# Nanobody mutations at the interface with a PadR family transcription regulator

The target was a PadR family transcription regulator.

Target sequence: MDDLTGFQRDLLVVAAGLDTPNGLDIKSDLETYYTGNINHGRLYPNLDTLVDKGLLEKTKADERTNHYLLTDRGKRELQSRREWEDQYVPTPADDSDGHPTARN

Starting nanobody, numbered sequentially along the chain: QVQLVESGGGLVQAGDSLRLSCAASGRSFDNGIMAWFRQAPGKEREFVAAIRMLFDDTYYADSVRGRFTISKDNAKNTVNLRMNSLKSEDTAIYYCAATESSRRIRPSDESDYKYWGQGTQVTVSS

Predicted complex (target, then binder):
Amino acid sequence: MDDLTGFQRDLLVVAAGLDTPNGLDIKSDLETYYTGNINHGRLYPNLDTLVDKGLLEKTKADERTNHYLLTDRGKRELQSRREWEDQYVPTPADDSDGHPTARN
Amino acid sequence: QVQLVESGGGLVQAGDSLRLSCAASGRSFDNGIMAWFRQAPGKEREFVAAIRMLFDDTYYADSVRGRFTISKDNAKNTVNLRMNSLKSEDTAIYYCAATESSRRIRPSDESDYKYWGQGTQVTVSS
Repeated sequence: MDDLTGFQRDLLVVAAGLDTPNGLDIKSDLETYYTGNINHGRLYPNLDTLVDKGLLEKTKADERTNHYLLTDRGKRELQSRREWEDQYVPTPADDSDGHPTARN
Repeated sequence: QVQLVESGGGLVQAGDSLRLSCAASGRSFDNGIMAWFRQAPGKEREFVAAIRMLFDDTYYADSVRGRFTISKDNAKNTVNLRMNSLKSEDTAIYYCAATESSRRIRPSDESDYKYWGQGTQVTVSS
């Protein structure tokens, strides 16, 4: 995670939360958070960097599109990042419906 | 194809413990949410507990918090529910459920769960 740009981290997070996303699914969902658009020349080289680092797996969806799936290493890196972040910005203890989870 | 199979139900006495298991097959649920819901006779189905499969985040209905523990087995695509201090009001059919993904999903909202098991009966006698 420390060798990724902020944009690459955001791409990884979005890919992890979607069901079998292609590049446009990841772009569209991240654009709901970003204030600007993400062009294809920024998007695809950065997705390919995540594939090259073994955090995503690229598989062919059809002749023109690929799916980007989280690898086992990608899962472990996100889990470790979340644990590290929780040391500074803890998840509140009381959420059963998208609010913080009570300690149990 | 895709199947969720509950096991571990049965008849127990109030104060007893019971462990339910849900085995998933046919796809990975690693990026989704797995949950337990229950339905008592004549009542609407209600949320019991959920776990985000990528993380250790757990969610509980108030009626079971502190008594029930949801956990996952990362090697076997399974989710377990350990139920302690059982009460007669815990008598229900318990259903395992799973989502396709985790984005914009409220863990307690049954309408977000695409896959459901057939259920296992838990009966708590006083």

All structures and binding outcomes here were predicted computationally, and none was measured in an assay.

## CDR1 and target K75

The binder mutation D30T weakened predicted binding relative to the parent (the best design so far), which was retained. In CDR1, D30 had formed a salt bridge with target K75, despite lying near the like-charged target D72. Threonine kept only the packing on K75, suggesting that the charge pair mattered.

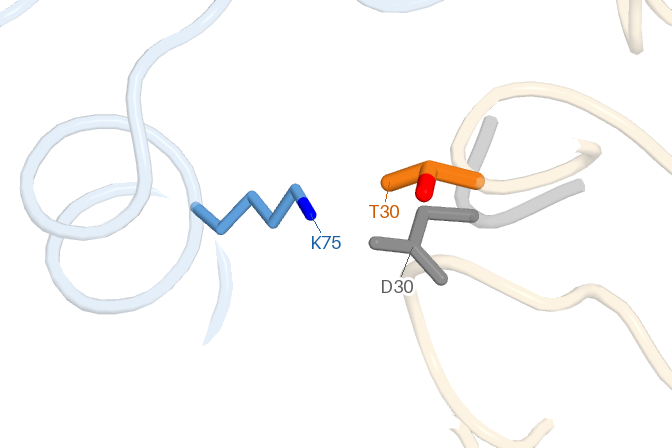
D30T beside target K75, with the old side chain gray, the new one orange and target residues blue. Only one of the repeated predictions is pictured each time, with dashes for its possible hydrogen bonds; the text follows the consensus of the predictions, so the two can differ.

The predicted effect of N31G with K114N was unfavorable. Binder N31 had only grazed target A16, L70 and K75, and glycine grazed A16 alone. CDR3 position 114 made no steady contact in either form. The pose shifted, and binder S101 traded packing on target L18 and D19 for a hydrogen bond to the G17 backbone.

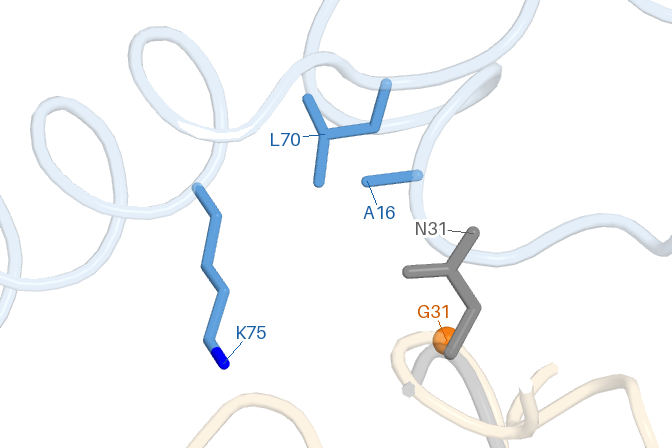
N31G with target A16, L70 and K75.

With N31L, predicted affinity went up, and this design became the parent. Leucine packed on target L70 and K75, whose nonpolar carbons likely suited it better than they had asparagine. In the shifted pose, binder L54 gained packing on target Q79, and binder F55 on L78.

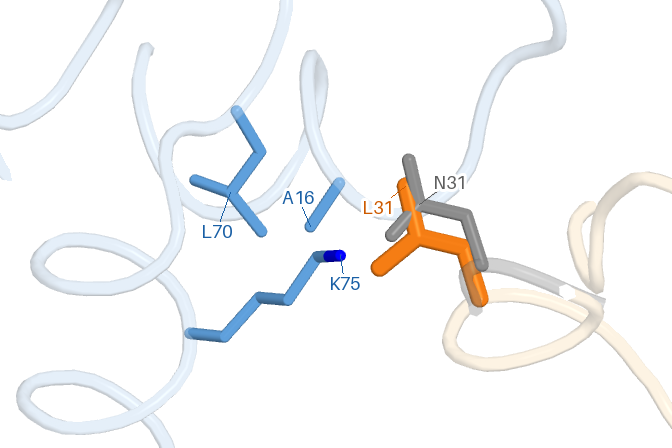
N31L with target A16, L70 and K75.

## Target G17 and the K75–R82 helix

Relative to the parent, S102G with R103M was predicted to bind far worse. Both CDR3 residues had made backbone hydrogen bonds to target G17. Binder R103 had also packed on G17, L18 and D29, formed a salt bridge with D29 and hydrogen-bonded to T32. The replacements only brushed the target in a shifted pose, plausibly because glycine loosened the loop and methionine lacked the charge.

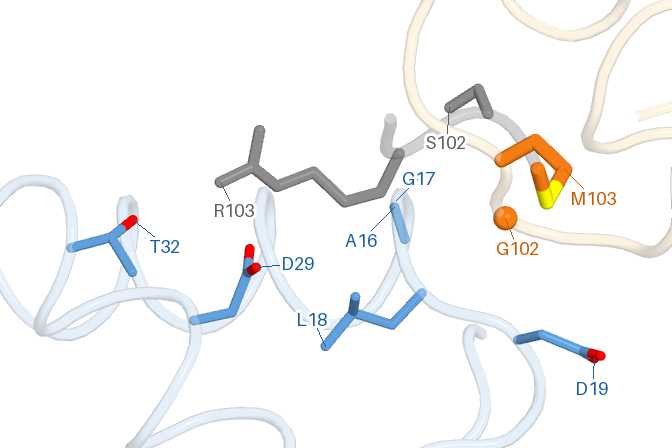
S102G and R103M with target A16, G17, L18, D19, D29 and T32.

D30R greatly weakened predicted binding. No reliable pose emerged, so its contacts could not be assessed. Replacing the acidic partner of target K75 with a positive residue probably turned attraction into repulsion.

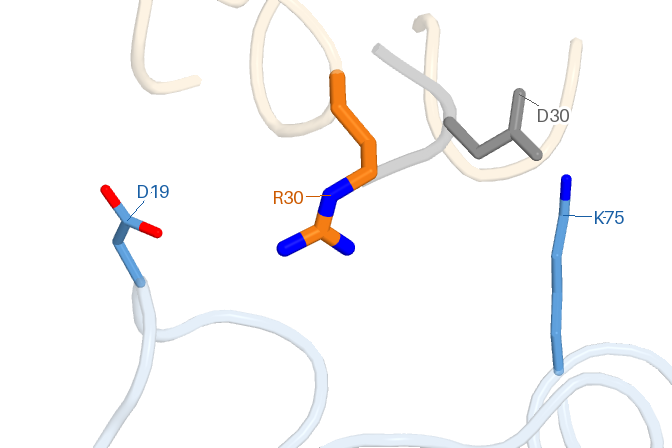
D30R with target D19 and K75.

Pairing F55L with R104S had a strongly unfavorable predicted effect and left the pose uncertain. In CDR2, F55 had packed on target L78, Q79 and R82, while R104 in CDR3 had formed a salt bridge with target D29. The loss of the broad aromatic ring, the charge or both could have been responsible.

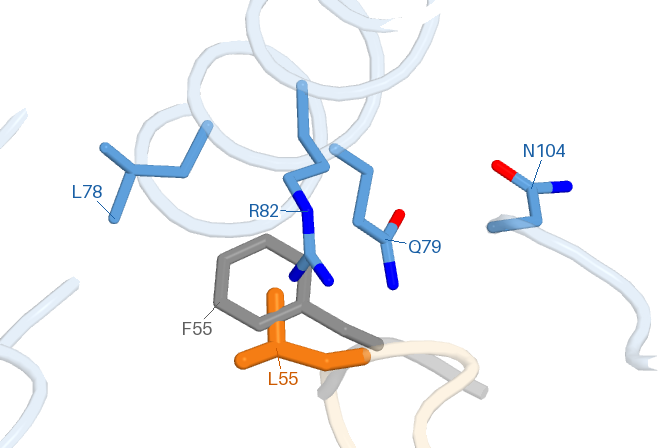
F55L, laid onto the parent's pose, with target L78, Q79, R82 and N104.

Predicted affinity rose with D56G and R106D, and both were carried forward. In CDR2, D56 had packed on target N104, whereas glycine made no steady contact. CDR3 position 106 went from no steady contact to grazing target P100. The pose shifted, but these contacts did not explain the gain, and neither mutation was tested alone.

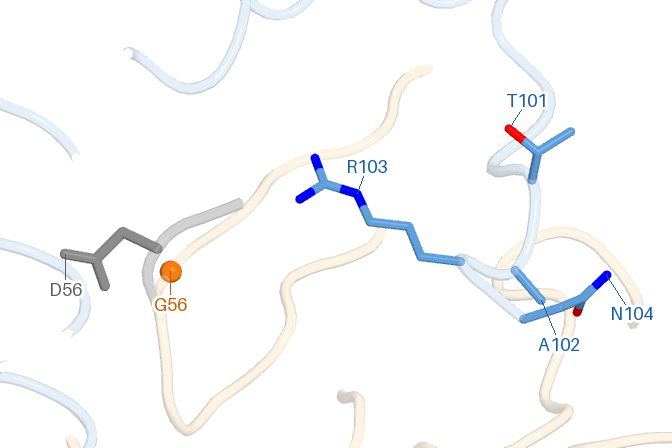
D56G with target T101, A102, R103 and N104.

## Charges around target D19 and R82

The E100R design was predicted to bind about as well as the parent and was not adopted. In CDR3, E100 had packed on the like-charged target D19. Arginine kept the packing and added a salt bridge, while a shift in pose brought binder L54 onto target L78. The better charge match alone yielded no clear benefit.

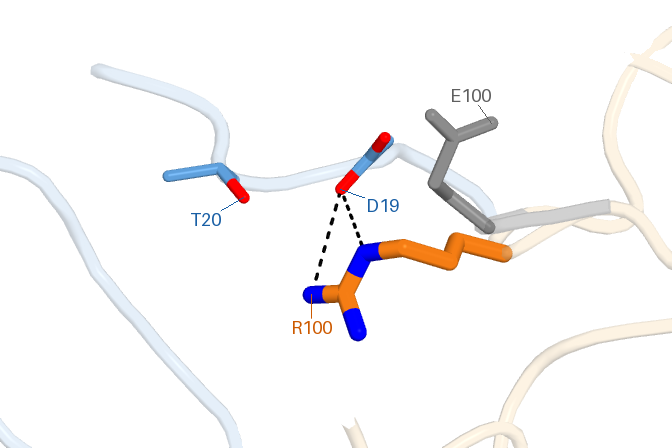
E100R with target D19 and T20.

D57Y with E100Y left predicted binding much weaker. In CDR2, D57 had formed a salt bridge with target R82, but tyrosine only skimmed R82 and T91. Binder Y100 still packed on target D19. As the pose moved, binder F55 lost target L78 and binder S102 lost its hydrogen bond to G17. New salt bridges from binder R27 and K114 to target D19 apparently did not compensate.

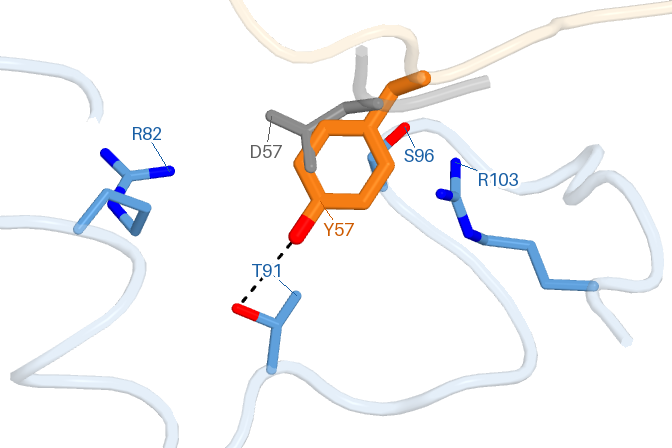
D57Y with target R82, T91, S96 and R103.

The predicted effect of R52Q with E100R was favorable, making this design the parent. The pose shifted, binder R100 again paired with target D19, and binder L54 gained L78. CDR2 position 52 went from brushing target A102 to no steady contact. Because E100R alone had been neutral, R52Q appeared to make the difference, at least alongside R100, though its contacts did not show why.

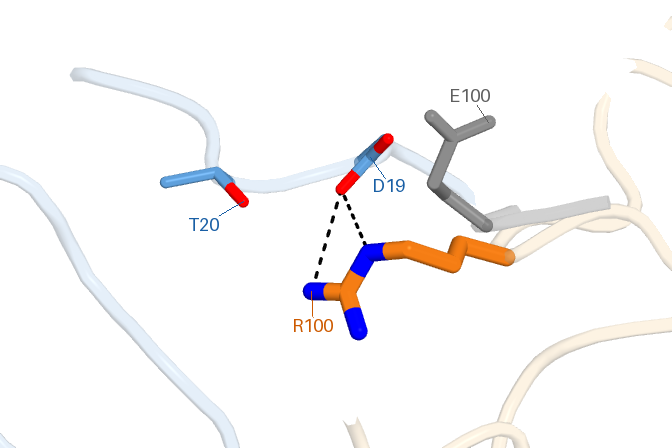
E100R with target D19 and T20.

Predicted affinity fell sharply with D30N and D57N. Asparagine resembles aspartate in shape but is neutral, and the salt bridges to target K75 and R82 both disappeared. Binder N30 made no steady contact, N57 merely grazed R82, and the shifted pose lost packing on target A16, L18 and L78. This pointed to a need for negative charge at one or both positions.

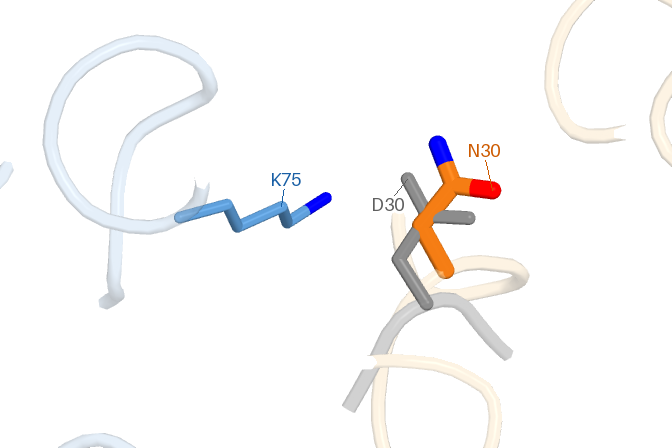
D30N with target K75.

## The target's L78 face and G17 backbone

Relative to the parent, L54V with R103S was expected to bind far worse, and it gave no dependable pose. In CDR2, L54 had packed on target K75, L78 and Q79, with a backbone hydrogen bond to Q79. Valine is shorter, and serine could not replace binder R103's salt bridge to target D29. Their separate effects were unresolved.

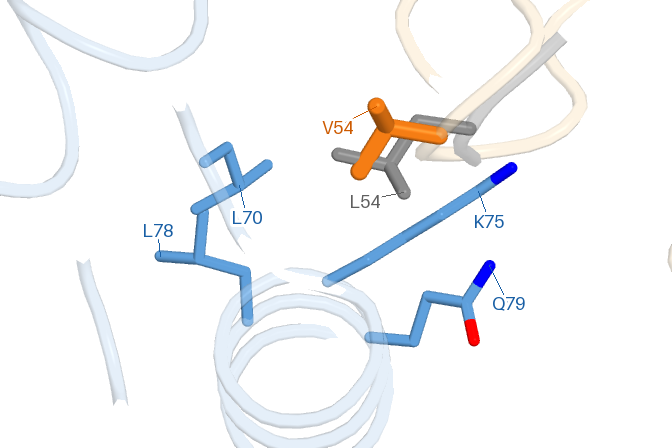
L54V with target L70, K75, L78 and Q79.

D57L with S102G weakened predicted binding. Binder L57 packed on target P100 instead of pairing with R82, and binder G102 made only faint contact with target G17, without the backbone hydrogen bond. The added nonpolar contact seemingly did not offset these polar losses.

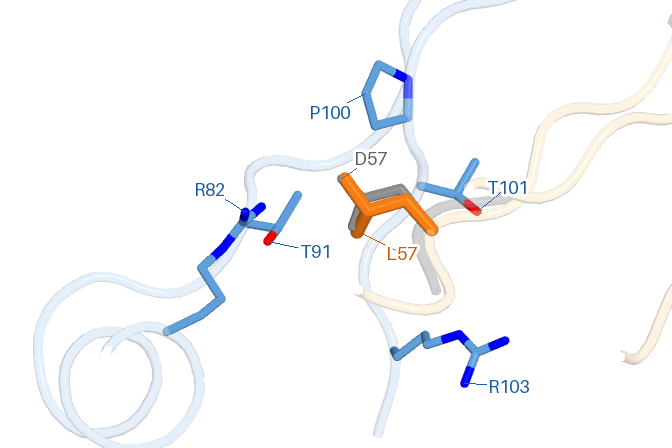
D57L with target R82, T91, P100, T101 and R103.

The combination of F55S and S102E was strongly unfavorable for predicted binding, and its pose could not be placed with confidence. Serine removed the ring that had covered target L78, Q79 and R82. Glutamate put a negative charge where the binder had met target G17, near the acidic D19. Either could have contributed.

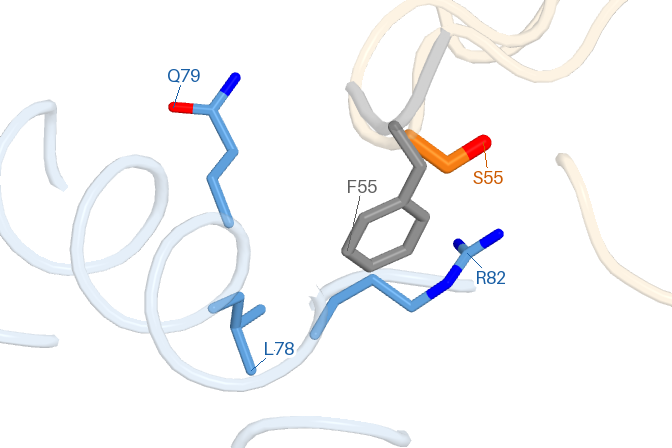
F55S, laid onto the parent's pose, with target L78, Q79 and R82.

Predicted affinity went down with L54M. Methionine kept the packing on target K75 and Q79 and the backbone hydrogen bond, but both it and binder F55 lost contact with target L78. The unbranched, flexible side chain probably filled this site less well than leucine.

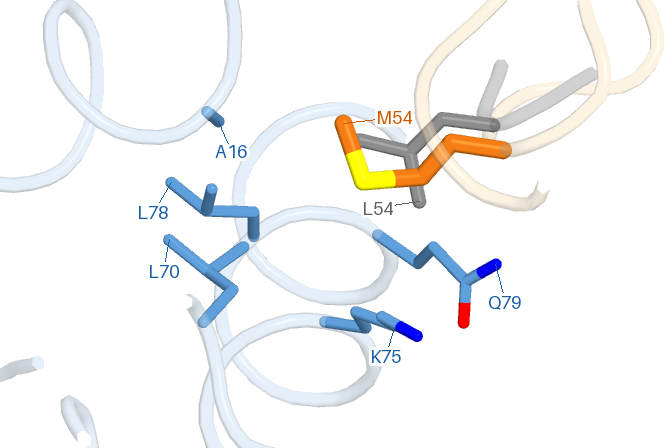
L54M with target A16, L70, K75, L78 and Q79.

The design carrying L31Q and S102E was predicted to bind much worse than the parent. Binder L31 had packed on target A16, L70 and K75, whereas glutamine packed only on L70 and hydrogen-bonded to the A16 backbone. Binder E102 kept the backbone hydrogen bond to target G17. However, the pose shifted, with binder L54 losing target L78 and binder S101 losing L18 and D19. Reduced packing was a plausible cause, but neither mutation was isolated.

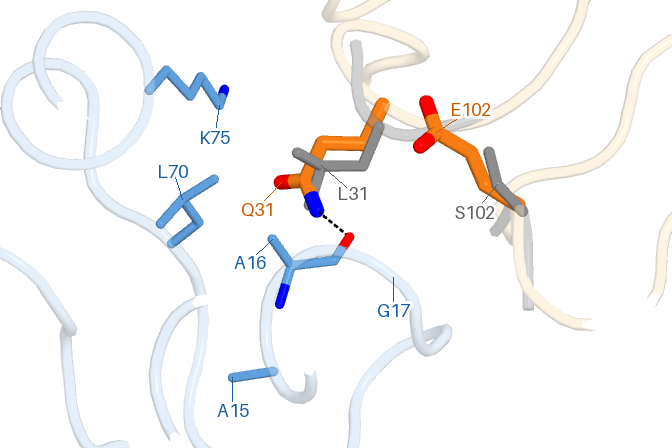
L31Q and S102E with target A15, A16, G17, L70 and K75.

L54I weakened predicted binding. In a shifted pose, isoleucine retained target K75 and the backbone hydrogen bond to Q79 but no longer packed on L78 or Q79. Since it matches leucine in size, side-chain shape was the likely cause.

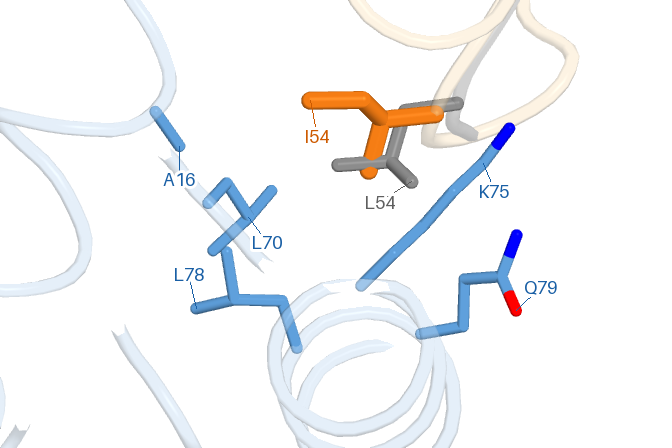
L54I with target A16, L70, K75, L78 and Q79.

## The interface as a whole

The best design carried N31L, R52Q, D56G, E100R and R106D. It was predicted to bind far better than the starting nanobody, with a confidently modelled interface.

Final sequence: QVQLVESGGGLVQAGDSLRLSCAASGRSFDLGIMAWFRQAPGKEREFVAAIQMLFGDTYYADSVRGRFTISKDNAKNTVNLRMNSLKSEDTAIYYCAATRSSRRIDPSDESDYKYWGQGTQVTVSS

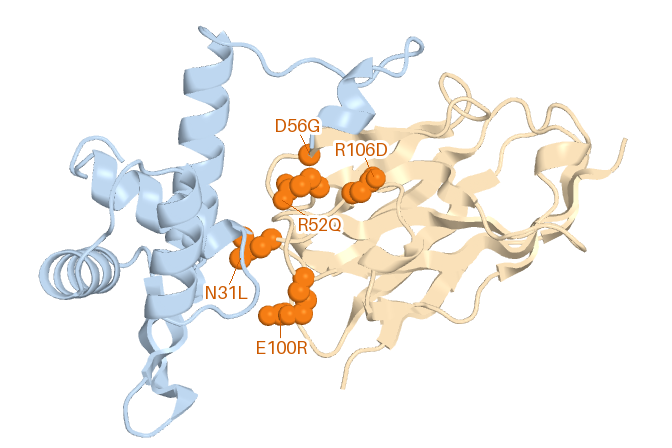
The final complex, with the target pale blue, the binder pale orange and side chains that differ from the start as orange spheres.

The predictions favored nonpolar packing flanked by matched charges. Leucine suited binder position 31, against target A16, L70 and K75, and position 54, against K75, L78 and Q79. Binder F55 extended this packing to target R82, while aspartates at binder positions 30 and 57 paired with target K75 and R82.

In CDR3, the favored design held the target G17 backbone through S102 and R103, and paired R103 and R104 with target D29. Binder R100 matched target D19 but helped only when combined with R52Q. Framework residues Y60 and R65 also contacted the target's D94–S96 loop, although their importance was untested.

The predictions argued against removing or reversing the charge at binder position 30, and against even conservative replacements of L54. Designs that altered binder F55, D57, S102, R103 or R104 also fared worse, always with a second mutation present, so the case for keeping each of those was less direct.